Nanobody variants against a DUF2524 family protein

Target, a DUF2524 family protein from Bacillaceae: MNTNSIAHTLNRVQETIDFALNELMEVKIVRENDPTDYALAQKQLDDLTIELETLIEDSPIEERASLIEAQEKIREVQETMVRGI

Starting nanobody and first template, numbered sequentially along the chain: QVQLQESGGGLVQAGGSLRLSCAASGTTSDIVITGWYRQAPGKERELVAGIIDTGNTAYADSVKSRFTISRDNAKNTVYLQMNSLKPEDTAVYYCAAWGLRNLGNPYWGQGTQVTVSS

Structure prediction before any mutation:
């Protein structure tokens, strides 16, 4: 049963997006930055993409909209991490 | 849509201070990053300071410890406090804001001139 896990996962998505946005900003501004945290943020976003796919399959239809929105947010951040700000 | 208006630029002697403001209006709840770029004549625009919606900040090495970015959420305004100004800080300063749904295409202000004389 996944009702509490949806809210928990969406919180983790937001925390990971915040981490990735910080790394995006730092990489753009601090040009000689160690890229390890940037790569970690990318990996965490990839892992959450997979987790969200599973959670959507396991969730009632009426709860899927927020999960799909989270996937869209992750995709936008991932594209920006490749392109740069 | 989001509109950004910079203010606070001007002429100042080296060692002086200025405070730039970037007031945002429109659908500002989508903004997740606000930053200050500057562009000196003949140079590429560079991002010198940024703040994300969680309050975390970052600064280019050239301005670190001298510039402070901050945000007043009640006023939808981001500030750049510039202290110990040097002639090499002379540039047009632009505010930029990134919305989460369109991180690749930020909103821009019109820019404000900062001139630091020696």
């Amino acid at each position: 049963m996944n009702t509490n896990s949806i809210a928990h996962t969406l919180n983790r998505v937001q925390e990971t997006i915040d981490f990735a946005l910080n790394e995006l900003m730092e990489v753009k501004i601090v040009r000689e930055n160690d890229p390890t945290d940037y790569a970690l943020a990318q990996k965490q976003l990839d892992d959450l993409t997979i987790e969200l796919e599973t959670l959507i399959e396991d969730s009632p239809i009426e709860e899927r909209a927020s999960l799909i929105e989270a996937q869209e947010k992750i995709r936008e951040v991932q594209e920006t991490m490749v392109r740069g700000i | 849509q989001v509109q950004l208006q910079e203010s606070g630029g001007g002429l100042v002697q080296a060692g002086g201070s200025l405070r730039l403001s970037c007031a945002a209006s429109g659908t500002t709840s989508d903004i997740v990053i606000t930053g200050w770029y500057r562009q000196a004549p003949g140079k590429e625009r560079e991002l010198v300071a940024g703040i994300i919606d969680t309050g975390n900040t970052a600064y280019a090495d050239s301005v670190k410890s001298r510039f402070t970015i901050s945000r007043d959420n009640a006023k939808n305004t981001v500030y750049l406090q510039m202290n110990s100004l040097k002639p090499e800080d002379t540039a047009v300063y632009y505010c930029a804001a990134w919305g989460l749904r369109n991180l690749g295409n930020p909103y821009w202000g019109q820019g404000t001139q900062v001139t630091v004389s020696s």

All structures and binding effects here are computed rather than measured, so they may be mistaken.

Variant 1. I51F+Y59K+L100H+R101N is expected to be a much weaker binder than the template. Before mutation, Leu100 in CDR3 rests against target Lys73, while Ile51, Tyr59 and Arg101 only graze the target. The variant cannot be placed reliably, so its contacts are unknown. A polar histidine may suit the hydrocarbon stem of Lys73 less well than leucine, but the other mutations could also be responsible. The template stays.

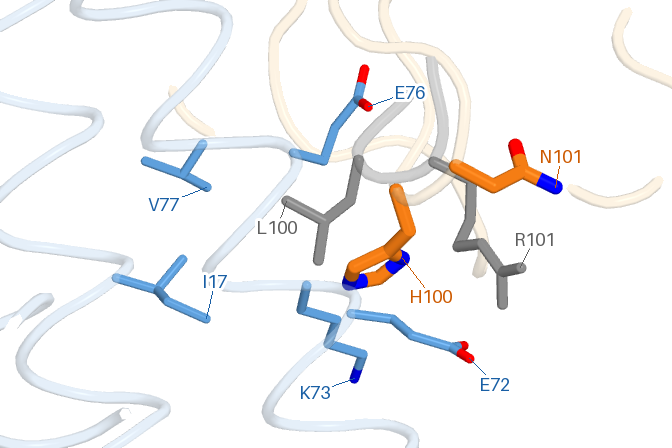
L100H+R101N near target Glu72, Lys73 and Glu76, with old side chains in gray, new ones in orange and target residues in blue. Only one of the repeated predictions is pictured each time, with dashes for its possible hydrogen bonds; a bond that most other predictions lack is treated as absent in the text.

Variant 2. L103I+G104L also gives a much weaker predicted binder and is dropped. The template's Leu103 lies against target Leu21, Val77 and Thr80, a largely nonpolar helical patch, and Gly104 skims target Thr80 and Arg83. No dependable complex emerges for the variant. Isoleucine branches closer to the backbone than leucine, and replacing glycine adds bulk and limits flexibility, so either change could disturb the fit of CDR3.

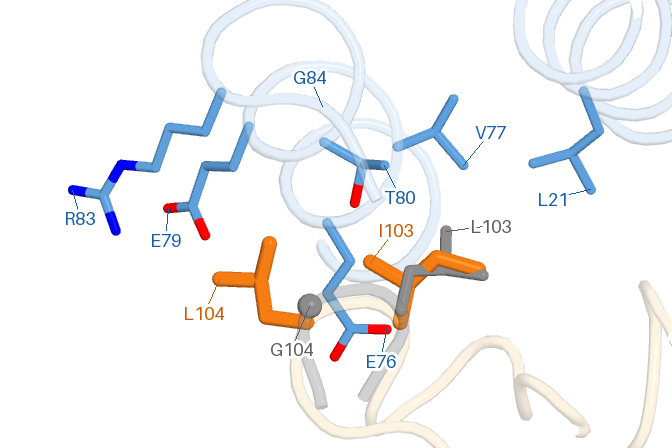
L103I+G104L with target Leu21, Val77, Thr80 and Arg83.

Variant 3. With I33L+I52F, the nanobody is expected to bind far more weakly. In the template, Ile52 of CDR2 sits against target Asn22 and Met25, and Ile33 of CDR1 brushes target Leu21. Both replacements are hydrophobic, which suggests a problem of size or shape, although the variant's placement is too uncertain to show one. Neither mutation is kept.

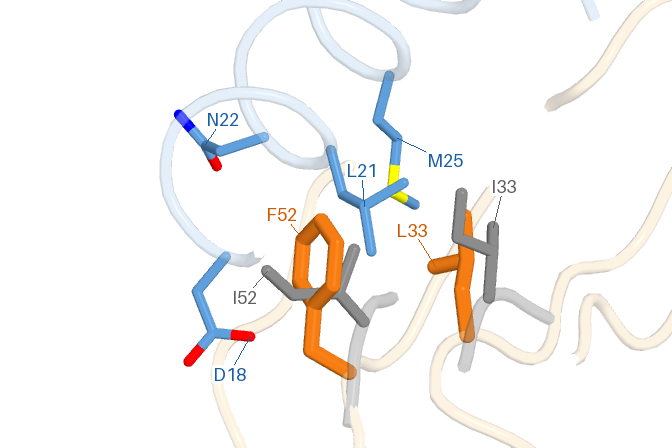
I33L+I52F beside target Leu21, Asn22 and Met25.

Variant 4. I52N+W98M is expected to be a weaker binder. Where Ile52 presses against target Asn22 and Met25, the polar Asn52 has only glancing contact with them and with Asp18. In CDR3, Trp98 leans on the target's terminal Ile85, whereas Met98 finds no lasting partner. Reduced hydrophobic packing at both sites is a plausible cause, and the template is unchanged.

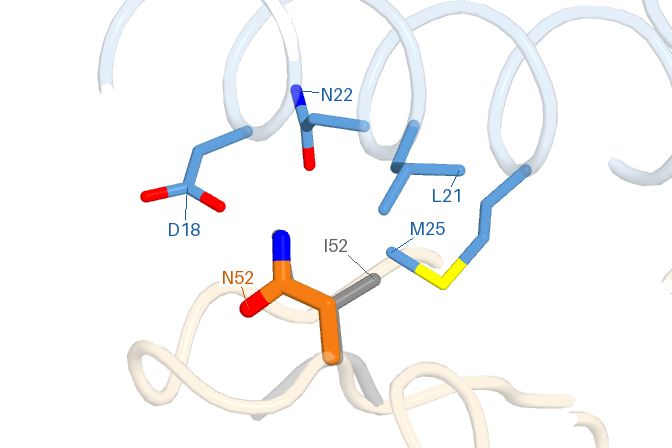
I52N with target Asp18, Leu21, Asn22 and Met25.

Variant 5. For V32T+G50A, the prediction is a weaker binder. Thr32 in CDR1 keeps valine's contact with target Leu21, and Ala50 in CDR2 settles against target Met25, which glycine only approaches. These contacts do not explain the decline, though a hydroxyl next to the nonpolar Leu21 may be costly. The pair is set aside.

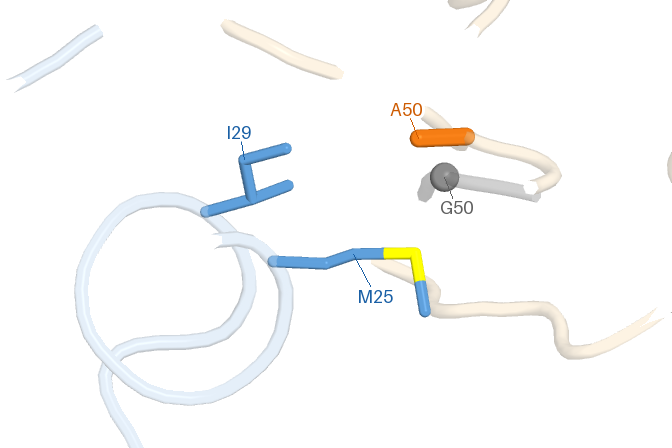
G50A next to target Met25 and Ile29.

Variant 6. S29D+I51V is expected to be a stronger binder. Binder position 29, in CDR1, has no persistent target contact as serine or aspartate, and position 51, in CDR2, stays at the fringe of target Met25 as isoleucine or valine. The contacts offer no reason for the gain. Both mutations enter the template.

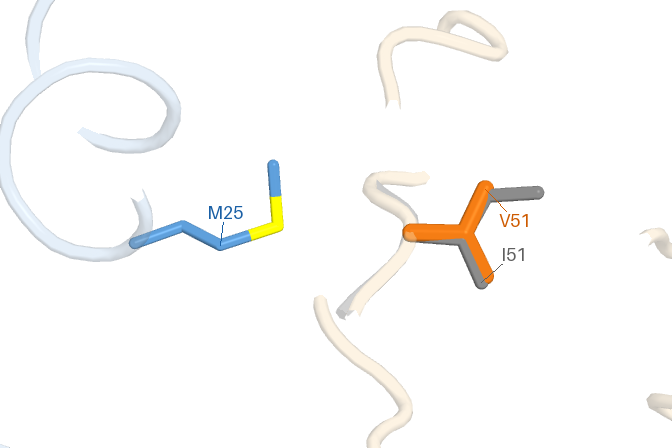
I51V near target Met25.

Variant 7. V32I+A58W+Y59L+R101K yields a much weaker predicted binder than the new template. The small Ala58 in CDR2 fits against target Met25 and Ile29, whereas Trp58 reaches target Val30 and hydrogen-bonds to target Glu32. The binder's Ile32 hardly meets target Leu21, Leu59 has no stable contact, and Lys101 forms a salt bridge with target Glu76. The nanobody shifts, gaining contacts through its Ile33 and Leu47 but separating Leu47, Trp98 and Leu100 from target Lys28, Ile85 and Lys73, respectively. The new interactions apparently fail to repay those losses, and the template stays.

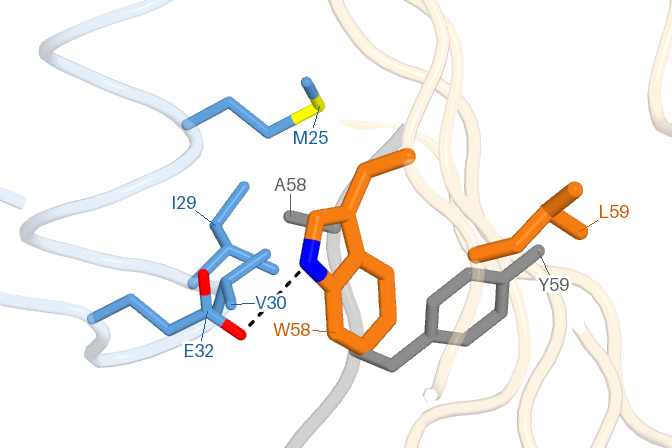
A58W+Y59L with target Met25, Ile29, Val30 and Glu32.

Variant 8. T57K+A58Y is expected to be a weaker binder and is not kept. Tyr58 trades alanine's contacts with target Met25 and Ile29 for Val30, and Lys57 loses threonine's light touch on Met25. Elsewhere, binder Leu47 leaves target Lys28 and binder Ile52 leaves target Leu21. The resemblance to variant 7 suggests that a large ring at 58 fits poorly against this helix, although neither variant isolates it.

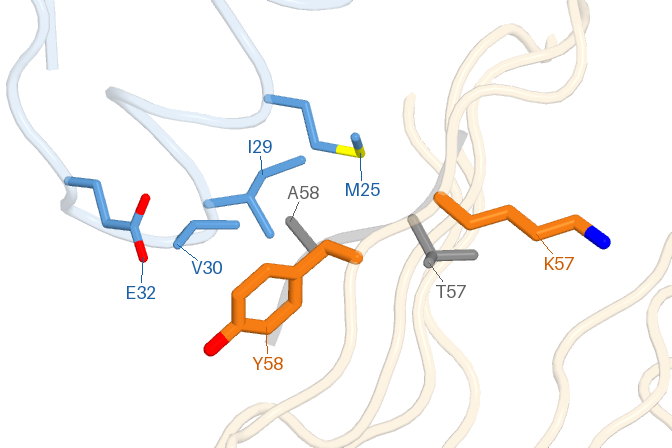
T57K+A58Y alongside target Met25, Ile29 and Val30.

Variant 9. I33D+N102R makes for a far weaker binder in the prediction. The template's Ile33 lightly meets target Leu21 and Ile85, but Asp33 forms salt bridges with target Lys28 and Arg83 in a different binding arrangement. Arg102 loses asparagine's marginal contact with target Glu76. A charge at 33 may be incompatible with the original nonpolar surroundings, and the salt bridges do not appear to compensate. The template is retained.

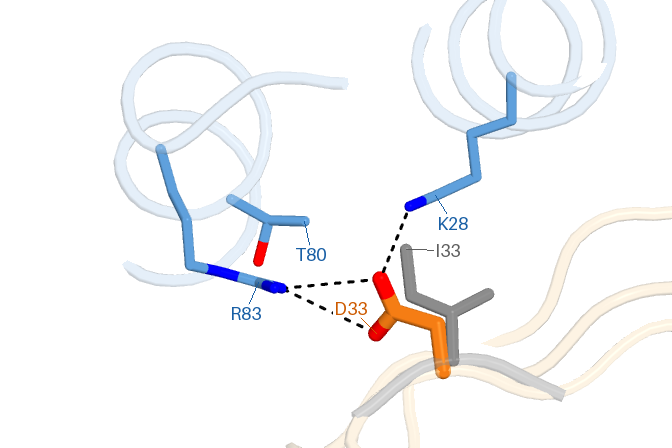
I33D with target Lys28, Thr80 and Arg83, the old binder overlaid on the new pose.

Variant 10. V32I+T54L+L100D+N102S is expected to be a much weaker binder. The template's Val32, Thr54 and Leu100 lie against target Leu21, Asp18 and Lys73, respectively, with Asn102 just reaching Glu76. The variant has no trustworthy placement. Although aspartate could in principle pair with Lys73, it removes a hydrophobic side chain at 100, which is one possible cause among several. Nothing is carried forward.

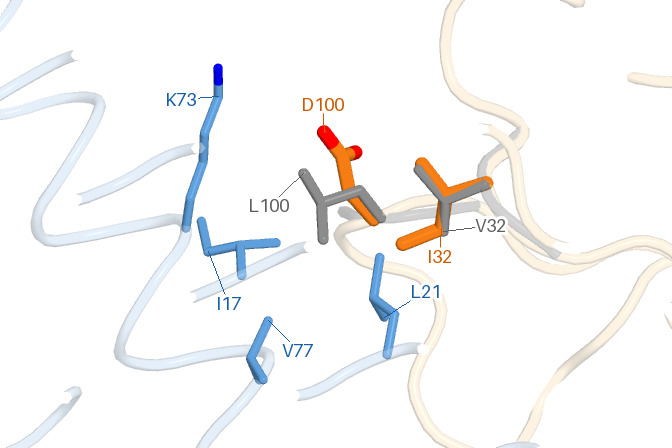
V32I+L100D near target Leu21 and Lys73, the variant overlaid on the earlier design's pose.

Variant 11. From I33T+R101Y+N102T+G104D, much weaker binding is predicted. All four original residues make only slight contacts: Ile33 with target Leu21 and Ile85, the CDR3 residues with target Glu76, and Gly104 also with target Arg83. Asp104 might repel Glu76 or restrict the loop, but without a reliable complex the cause remains open. The template stands.

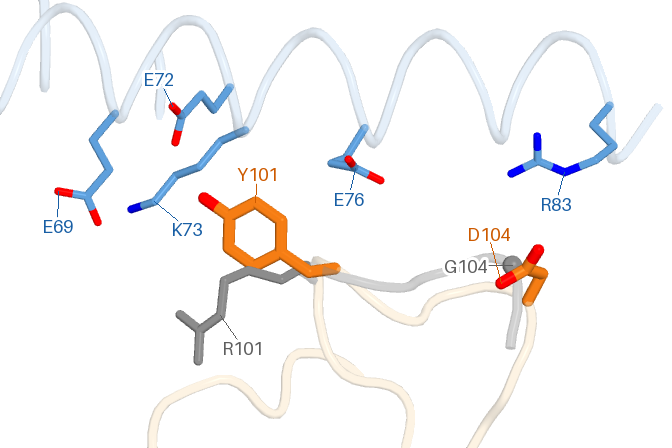
R101Y+G104D among target Glu72, Lys73, Glu76 and Arg83.

Variant 12. T54S+W98F is expected to be a much weaker binder. Both mutations trim a side chain: Ser54 retains little of threonine's contact with target Asp18, and Phe98 loses tryptophan's hold on target Ile85. Binder Asp53 also ceases to crowd the negatively charged Asp18, but the lost packing seems to outweigh any relief. The variant is dropped.

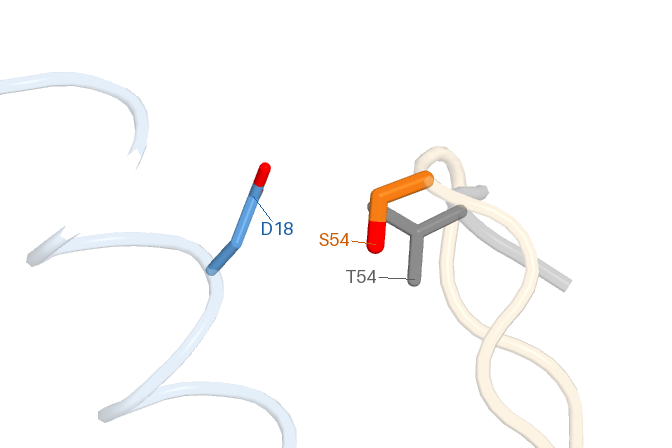
T54S beside target Asp18.

Variant 13. D53Y+L100I is expected to be a much stronger binder. Asp53 in CDR2 places a negative charge close to target Asp18, whereas the neutral Tyr53 lies against Asp18 and hydrogen-bonds to both it and target Gln14. Ile100 preserves leucine's contact with target Lys73. Replacing repulsion with hydrogen bonds and packing is a likely explanation, although the two mutations are not tested separately. Both join the template.

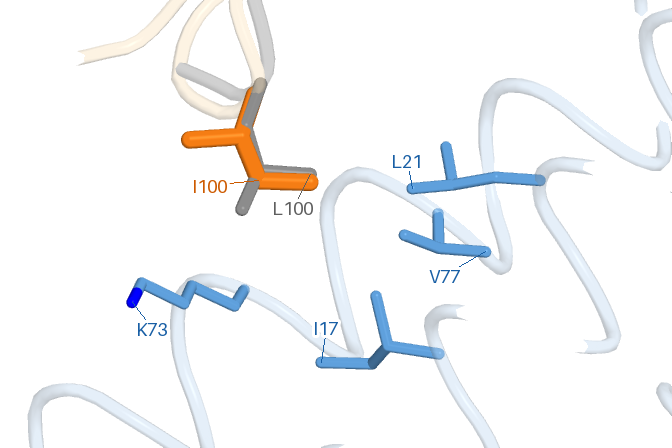
L100I with target Ile17, Leu21, Lys73 and Val77.

Variant 14. With V51I+I100L+L103G+G104A, a much weaker binder than the updated template is expected. The reversions at 51 and 100 keep their contacts, and Leu100 adds target Glu76. The larger change is at 103, where leucine covers target Leu21, Glu76, Val77 and Thr80 and makes a backbone hydrogen bond to Glu76. Glycine gives all this up and merely skirts target Glu79 and Arg83. Ala104 now meets target Glu79 and Thr80, binder Ile33 and Leu47 reach target Ile85, and binder Asn105 hydrogen-bonds to Arg83, yet these gains seem unable to replace the leucine. The template stays.

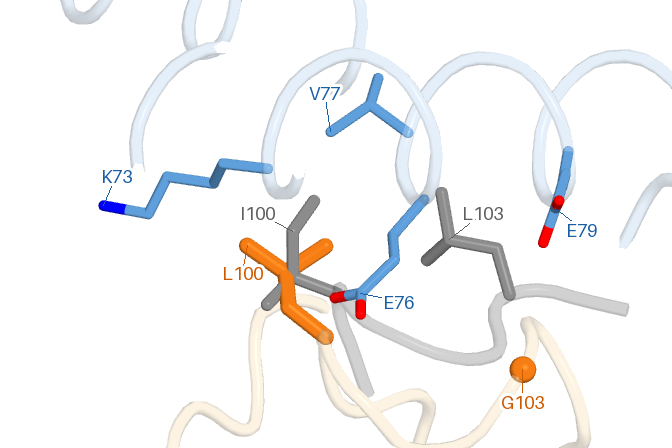
I100L+L103G near target Lys73, Glu76, Val77 and Glu79, the old binder overlaid on the new pose.

Variant 15. I52L+A58S+W98Y+R101L gives a stronger predicted binder. Leu52 maintains the contacts with target Leu21, Asn22 and Met25, and Tyr98 stays on target Ile85. Ser58 gives up alanine's contact with target Ile29 but keeps Met25 and adds a hydrogen bond to target Glu26. Arg101 has a salt bridge to target Glu69 but sits near the positive Lys73, while Leu101 rests against target Glu72 and Lys73 without that repulsion. Binder Ile33 and Ile100 also gain contact with Met25 and Leu21, respectively. The benefit may be shared among these changes, and all four mutations enter the template.

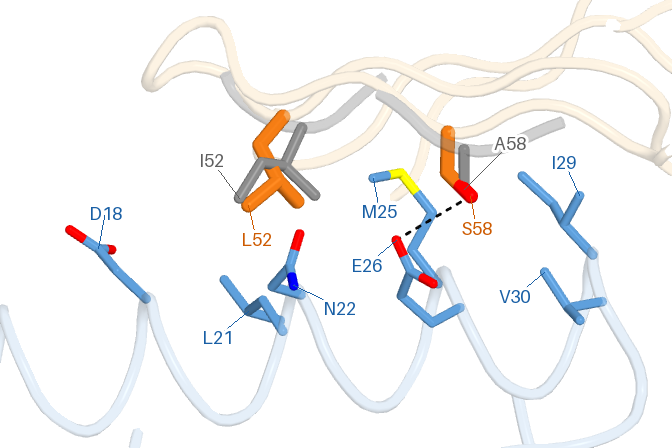
I52L+A58S with target Leu21, Asn22, Met25, Glu26 and Ile29.

Variant 16. I100W+L103R is expected to be a much weaker binder. Trp100 extends isoleucine's contacts with target Leu21 and Lys73 to Ile17 and Val77. Arg103 keeps the backbone hydrogen bond to target Glu76 but loses leucine's packing against Leu21, Glu76, Val77 and Thr80. Binder Asn105 gains a hydrogen bond to target Arg83, while binder Ile33, Tyr37 and Leu101 part from target Leu21, Lys28 and Glu72, respectively. Losing Leu103 is again a plausible cause, though tryptophan's bulk may contribute. Neither mutation is kept.

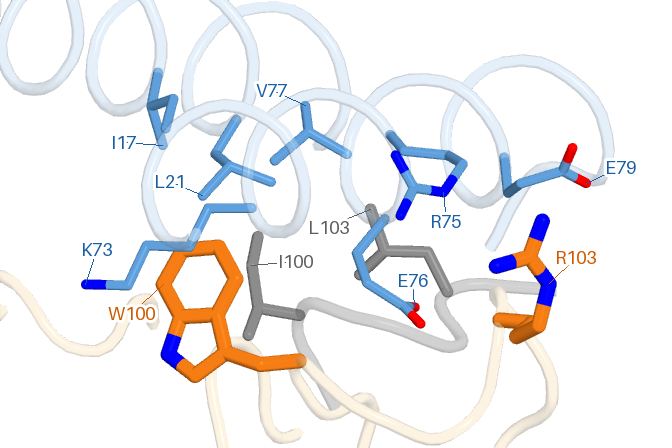
I100W+L103R near target Ile17, Leu21, Lys73, Glu76 and Val77, the old binder overlaid on the new pose.

The best design overall is variant 15, which carries S29D+I51V+I52L+D53Y+A58S+W98Y+L100I+R101L. It is expected to be a much stronger binder than the starting nanobody, and its interface is modelled with confidence.

Final sequence: QVQLQESGGGLVQAGGSLRLSCAASGTTDDIVITGWYRQAPGKERELVAGVLYTGNTSYADSVKSRFTISRDNAKNTVYLQMNSLKPEDTAVYYCAAYGILNLGNPYWGQGTQVTVSS

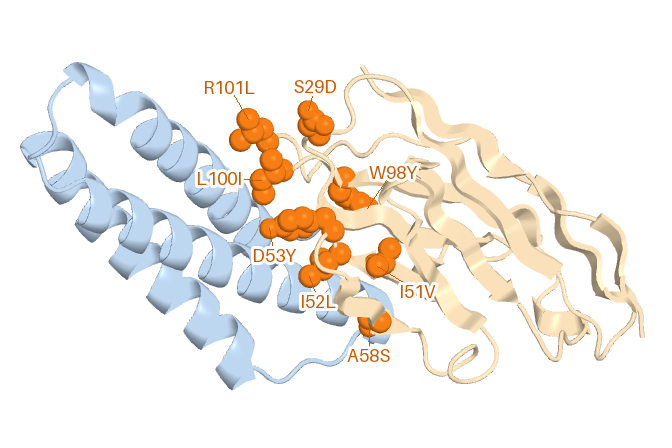
The whole final complex, with the target in pale blue, the binder in pale orange and side chains that differ from the start as orange spheres.

The predictions favor a binder that covers the target's helical surface around Leu21 and Met25 with medium-sized aliphatic side chains, here Val32, Ile33, Leu52, Ile100 and Leu103. Leu103 appears central, since it also spans target Glu76, Val77 and Thr80, and every variant that replaces it fares much worse. Ile100 and Leu101 offer uncharged packing to target Lys73. Tyrosine or tryptophan at 98 reaches target Ile85, while framework Tyr37 and Leu47 rest against target Lys28, with Leu47 also on Ile29.

Opposite the target's polar residues, the favored CDR2 side chains are neutral and carry hydroxyls: Tyr53 for Gln14 and Asp18, Thr54 against Asp18, and a small Ser58 for Glu26.

The predictions disfavor an acid at binder position 53, large rings at 58, charges at 33, 100 or 103, a shorter side chain at 54, and replacement of Gly104. New salt bridges bring no net predicted benefit in the variants that also displace the nanobody. Because every variant combines mutations, these preferences for individual positions remain inferences.